Student: The target is the JAB domain-containing protein from Bacilli: MNIEIKSEVIYVLKNLYKDSLPKETGGILFGYYSDDLTLAYITDIYYNIEDSKKAYRSFIRGKKGFKQYSKKMWREKKYYLGEWHTHPNSLPYMSIQDKNQMFEIQKSKKMKCPEPILLIIGEKDGYILLSTQIFLDSNIISKQKFI

The starting minibinder is: MRRLLTKEEAEAVLGELAEIKKAMDKGEASLSAFASIKRKIEENGARISDEVAEKIRKIFGYGNEFIEKFIKLLQ

Predicted complex (target, then binder):
């Protein structure tokens, strides 16, 4: 499984990271898969979710507006892919809490998303660094990229 | 040459797909579940029979372009 991120999404993520400092922010990833189901295209993000709880070292994603946004995405043949959030002034490494949240999504009978993606935006040496994690049955596959 | 799924394996896959269909009808499913099923079948060196393919069509409806592509990946 590989991940491609639309350049417009990268631009929005950089702005959301900067504009939310020093607090974490986050949301949901949407997009689609290649025909052979080996590549996930992240094309859209849902963000600024009203009932979210933002703090300096934590982010709890709200759910307000999710169904309406998801219906819009469905009409465009775009689907839930996973979660994103920021680590202000820090490396974009998963916390234990991040990992547990994704395991709960993996188990969710409602979501039916056994291979969710986690995308974290942080910094290294003053440069914005993006990490992606794909949760598989037996593995977590992680990659990092300066943006 | 890939082996056919056993009857027990096929019933488990069909059960998972039926639950995915229920979630899709509510607008709550991810295509991640289809990718996971494909990966597990491939990792076991397996493929589906024409009979299993037909049962998948009965779950999701005939003429569904995504489901036909998915069936081809499993055969």
């Amino acid at each position: 499984m590989n991940i491609e991120i639309k350049s417009e999404v990268i631009y929005v993520l950089k702005n959301l990271y900067k504009d939310s400092l020093p607090k974490e922010t986050g949301g949901i990833l949407f997009g689609y898969y290649s025909d052979d189901l080996t590549l996930a295209y992240i094309t859209d993000i849902y963000y600024n979710i009203e009932d979210s709880k933002k703090a300096y070292r934590s982010f709890i994603r709200g759910k307000k507006g999710f169904k309406q946004y998801s219906k819009k995405m469905w009409r465009e043949k775009k689907y839930y892919l996973g979660e994103w959030h920021t680590h202000p002034n820090s490396l974009p490494y998963m916390s234990i809490q991040d990992k547990n949240q994704m395991f709960e999504i993996q188990k969710s009978k409602k979501m039916k998303c056994p291979e969710p993606i986690l995308l974290i935006i942080g910094e290294k040496d003053g440069y914005i660094l993006l990490s992606t994690q794909i949760f598989l049955d037996s593995n977590i596959i992680s990659k990092q990229k300066f943006i | 040459m890939r082996r056919l799924l056993t009857k027990e394996e096929a019933e488990a896959v069909l059960g998972e797909l039926a639950e995915i269909k229920k979630a899709m009808d509510k607008g709550e499913a991810s295509l991640s579940a289809f990718a996971s099923i494909k990966r597990k079948i491939e990792e076991n060196g397996a493929r589906i029979s024409d009979e299993v393919a037909e049962k998948i069509r009965k779950i999701f409806g005939y003429g569904n372009e995504f489901i036909e592509k998915f069936i081809k990946l499993l055969q």

All structures and binding outcomes here are computed predictions, not measured results.

What does the first round, F34M+S36V on the binder, do?

Tutor: The calculation disfavors it. In helix 2, residue 34 only grazes the target's L37 either way, and valine rests against the target's P114 and E115 as serine does. These contacts don't explain the loss, and the start remains our reference, the design to beat.

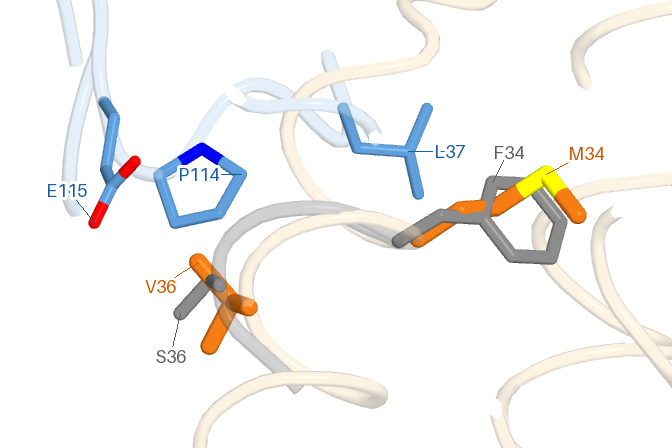
F34M+S36V near target L37, P114 and E115, with old side chains gray, new ones orange and target residues blue. Dashes in these pictures mark polar contacts in a single prediction; some don't hold up in repeat predictions, and the text doesn't count them.

Student: And S36D alone?

Tutor: The predicted effect is negative. Aspartate keeps the packing and adds a backbone hydrogen bond to the target's E115, but its charge sits close to both E115 and D137 there. Repulsion probably outweighs the gain.

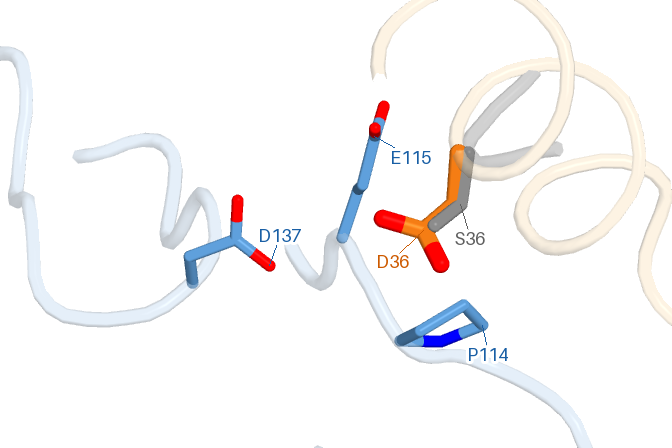
S36D beside target P114, E115 and D137.

Student: What about A35W?

Tutor: It is strongly disfavored. This helix 2 alanine lightly touches the target's M1, Y33, L37 and E115. With tryptophan, no reliable complex is predicted, suggesting too little room for the ring.

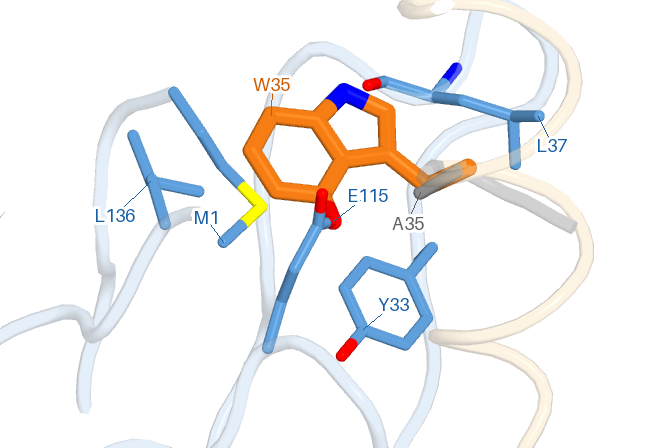
A35W among target M1, Y33, L37, E115 and L136.

Student: How does A33L+R39F fare?

Tutor: The calculation weighs heavily against it. In the reference, A33 lies against the target's P114 and R39 forms a salt bridge with its E115. The variant cannot be placed with confidence; crowding or the missing charge could be responsible.

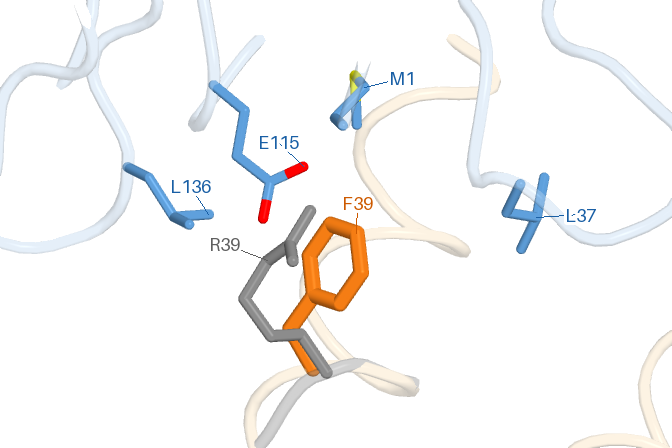
R39F with target M1, L37, E115 and L136.

Student: What happens with S30D, in the loop before helix 2?

Tutor: It has a large negative predicted effect. Serine hydrogen-bonds to the target's backbone at Y80 and M111 and touches its C113. Aspartate leaves no dependable binding arrangement, perhaps because a charge fits poorly so close to that backbone.

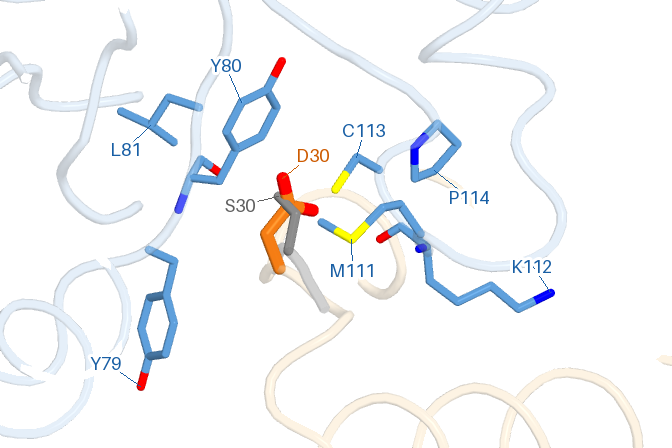
S30D near target Y80, M111 and C113.

Student: And S32G, in helix 2?

Tutor: That replacement is disfavored. Serine contacts the target's C113 and hydrogen-bonds to its E115 backbone, whereas glycine only skims the surface. Losing the hydroxyl is a plausible cost.

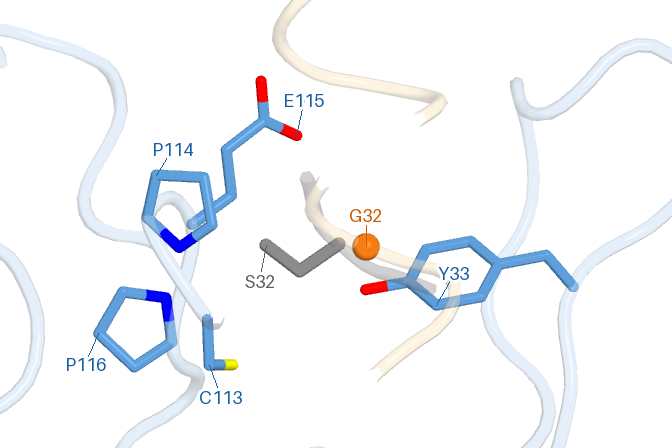
S32G beside target Y33, C113, P114 and E115.

Student: What does S36H do?

Tutor: The calculation favors it, making it the new reference. Histidine still lies against the target's P114 and E115 and adds a hydrogen bond to E115, while the binder's R39 gains a salt bridge to target D137. A hydrogen-bond donor with longer reach seems to suit this acidic patch.

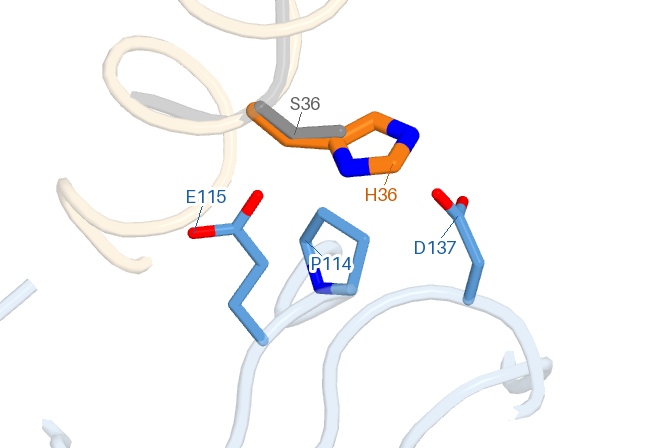
S36H beside target P114, E115 and D137.

Student: How about K69D, in helix 4?

Tutor: The predicted effect is sharply negative. Lysine packs against the target's D35 and forms a salt bridge with it; aspartate makes no lasting contact. That charge pairing appears important.

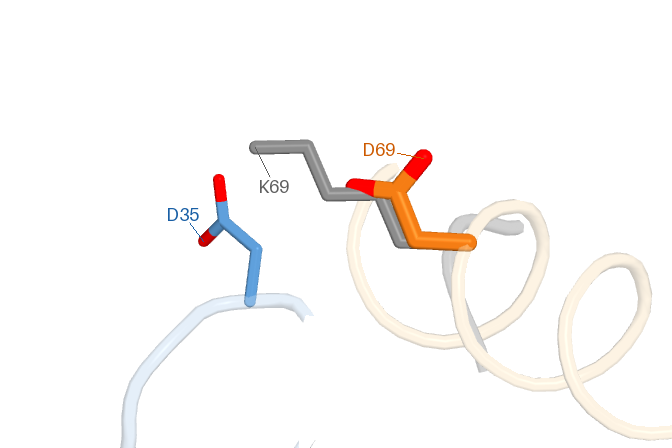
K69D opposite target D35.

Student: And L31E, early in helix 2?

Tutor: Its predicted effect is positive, so it joins S36H in the reference. Glutamate keeps leucine's packing against the target's Y33 and Y79 and adds a hydrogen bond to the Y33 backbone. That probably more than offsets the binder's A33 losing contact with target P114.

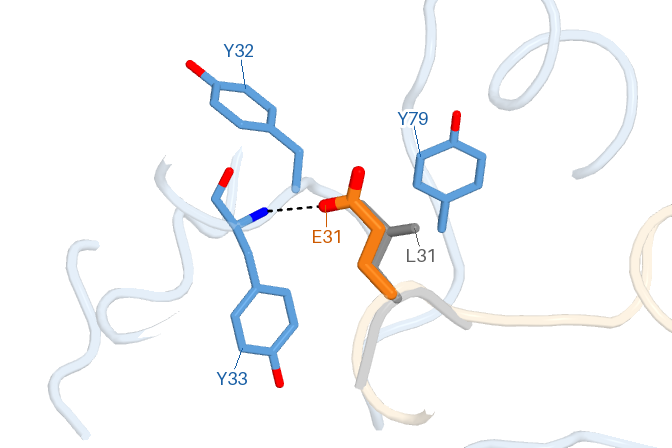
L31E against target Y32, Y33 and Y79.

Student: What comes of S32I+H36Y?

Tutor: The pair is disfavored. Isoleucine reaches additional target residues, Y79 and L81, but both positions lose their hydrogen bonds to target E115, and the binder's S30 loses its bond to target Y80. Extra packing apparently doesn't compensate, though neither replacement can be singled out.

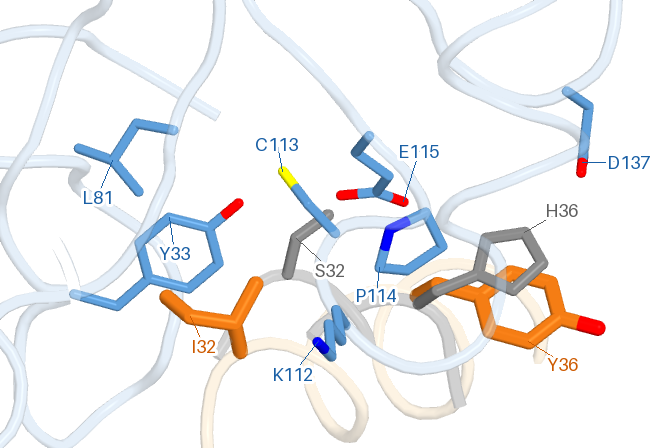
S32I+H36Y near target Y33, L81, C113, P114 and E115.

Student: And the round with A29V+A33S?

Tutor: It is strongly disfavored by the calculation. Valine turns light loop contacts with the target's W74 and K112 into packing, and serine swaps alanine's packing against K112 for a bond to its backbone. However, the binder's M24 and F66 lose their contacts with target W74 and L37, respectively, so local gains may shift the wider fit.

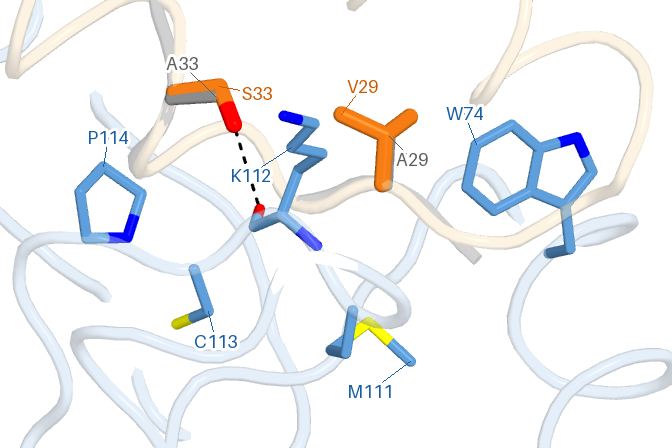
A29V+A33S near target W74, K112 and P114.

Student: What about L73R, in helix 4?

Tutor: A large negative effect is predicted. Leucine touches the target's D36 and L37, while arginine keeps only D36 and forms no salt bridge. Hydrophobic contact with L37 seems to matter more than the nearby acid.

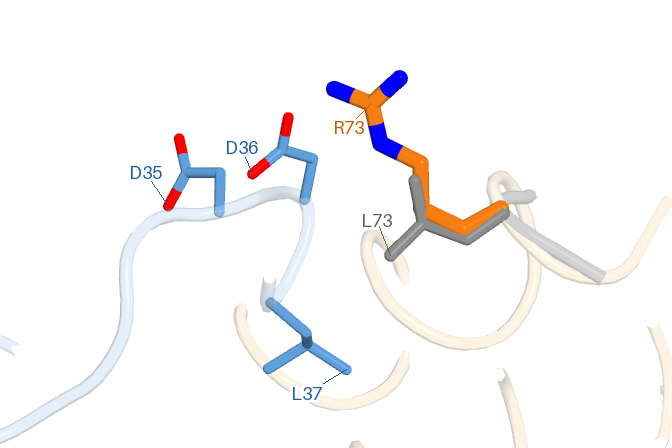
L73R beside target D35, D36 and L37.

Student: How does A33R+R39F turn out?

Tutor: It is heavily disfavored, with no trustworthy complex. In the reference, A33 touches the target's K112, and R39 pairs with its E115 and rests on its L136. Both rounds containing R39F fare badly, but both also enlarge residue 33, so the cause stays unresolved.

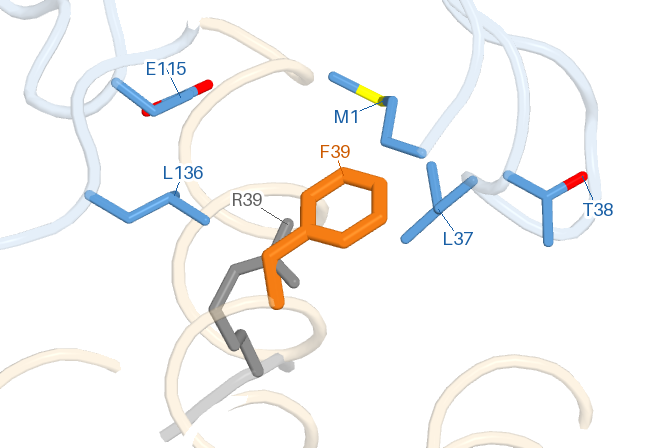
R39F among target M1, L37, T38, E115 and L136.

Student: And A35E?

Tutor: The predicted effect is strongly negative. Alanine now rests on the target's Y33; glutamate also reaches its M1 and L37 but brings negative charge near its E115. Repulsion may contribute, and together with A35W, this suggests the position should stay small.

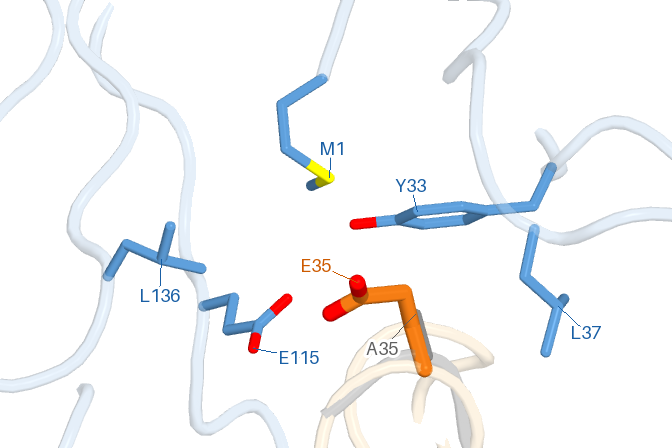
A35E among target M1, Y33, L37 and E115.

Student: What does G27Q+E28Q do in the loop?

Tutor: The calculation favors the pair, and both enter the reference. Q27 lies against the target's W74, where glycine makes a backbone hydrogen bond. Q28 gives up packing and a salt bridge with target K110 for a backbone-to-backbone bond with target K112, and the binder's K40 loses its bridge to target D137. The loop may sit better, but the credit can't be divided.

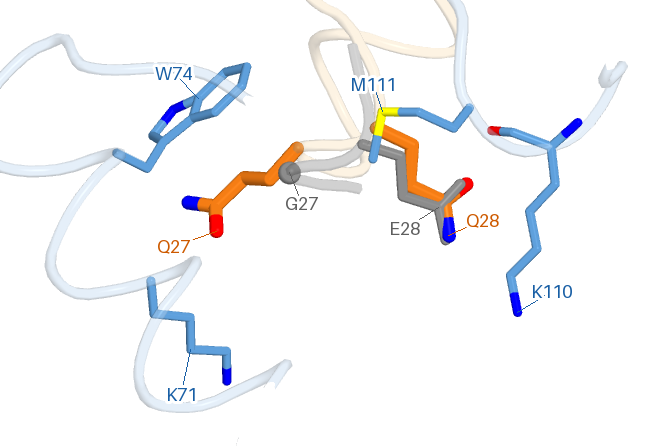
G27Q+E28Q near target K71, W74, K110 and M111.

Student: And A29L?

Tutor: The predicted effect is neutral, so alanine stays. Leucine turns a glancing contact with the target's K112 into packing, and the binder's H36 gains a bond to target D137, but its S32 loses contact with target C113. These changes may cancel.

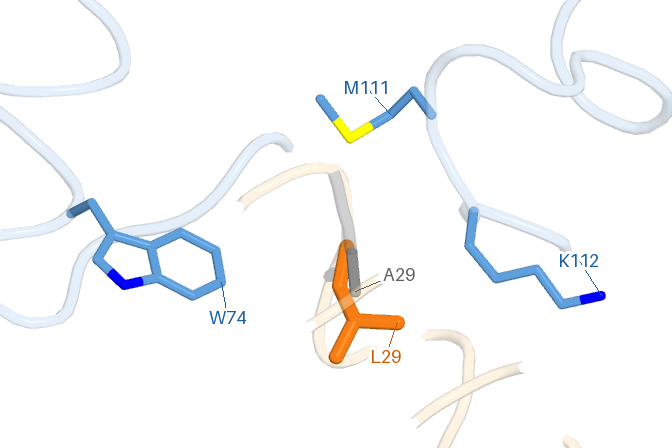
A29L beside target W74, M111 and K112.

Student: What about Q27F?

Tutor: It is neither favored nor disfavored, and the reference keeps glutamine. Phenylalanine retains contact with the target's W74, adds its K71 and makes a backbone hydrogen bond to its S70. Why the extra contacts bring no benefit is unclear.

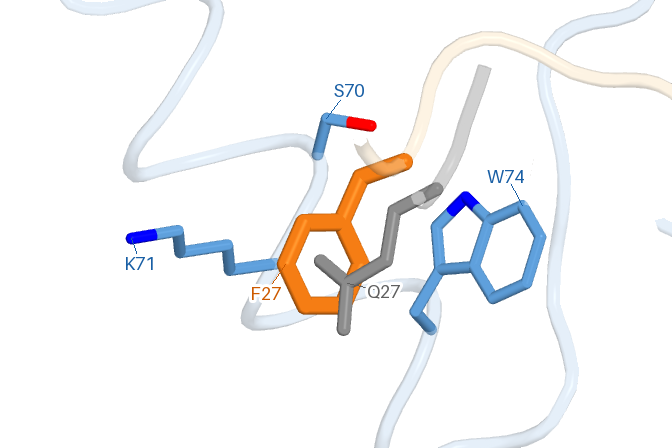
Q27F near target S70, K71 and W74.

Student: And F66A, in helix 4?

Tutor: The prediction is essentially unchanged, so F66 stays. Alanine loses the contact with the target's L37, which the binder's F70 and L73 may cover well enough.

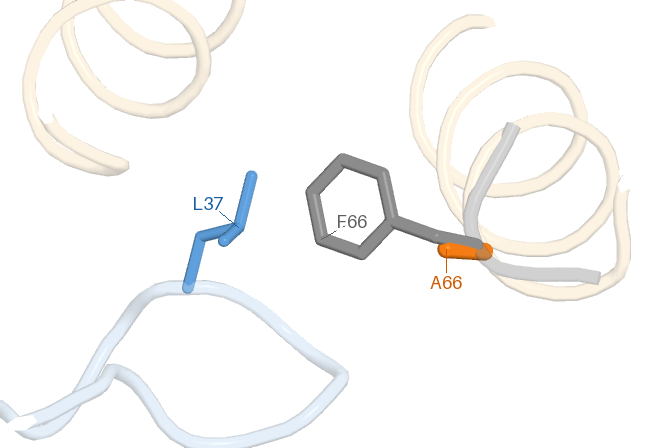
F66A opposite target L37.

Student: Which design comes out best overall?

Tutor: The one carrying G27Q+E28Q+L31E+S36H, which is strongly favored over the start and has a confidently predicted interface: MRRLLTKEEAEAVLGELAEIKKAMDKQQASESAFAHIKRKIEENGARISDEVAEKIRKIFGYGNEFIEKFIKLLQ

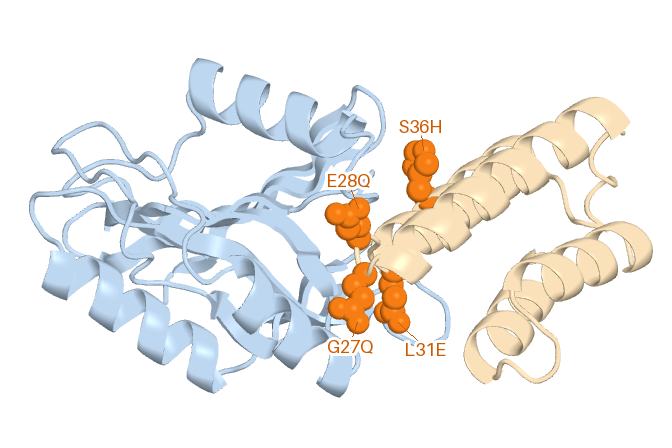
The whole final complex, with the target pale blue, the binder pale orange and the side chains of G27Q+E28Q+L31E+S36H as orange spheres.

Student: So what does this target want from a binder?

Tutor: The predictions favor hydrogen bonds to the target's backbone, made by the binder's Q28, S30, E31 and S32, with glutamine or phenylalanine at 27 against target W74. The target's acids suit donors and positive charges: binder H36 and R39 at E115, and binder K69 at D35. Target L37 suits hydrophobic cover, where binder L73 seems to matter and F66 looks dispensable.

They also favor keeping binder position 35 small, and possibly 33, which only changes alongside other replacements. They disfavor aspartate at 30, 36 or 69, glutamate at 35, arginine at 73, and trading the hydrogen bonds at 32 and 36 for bulk.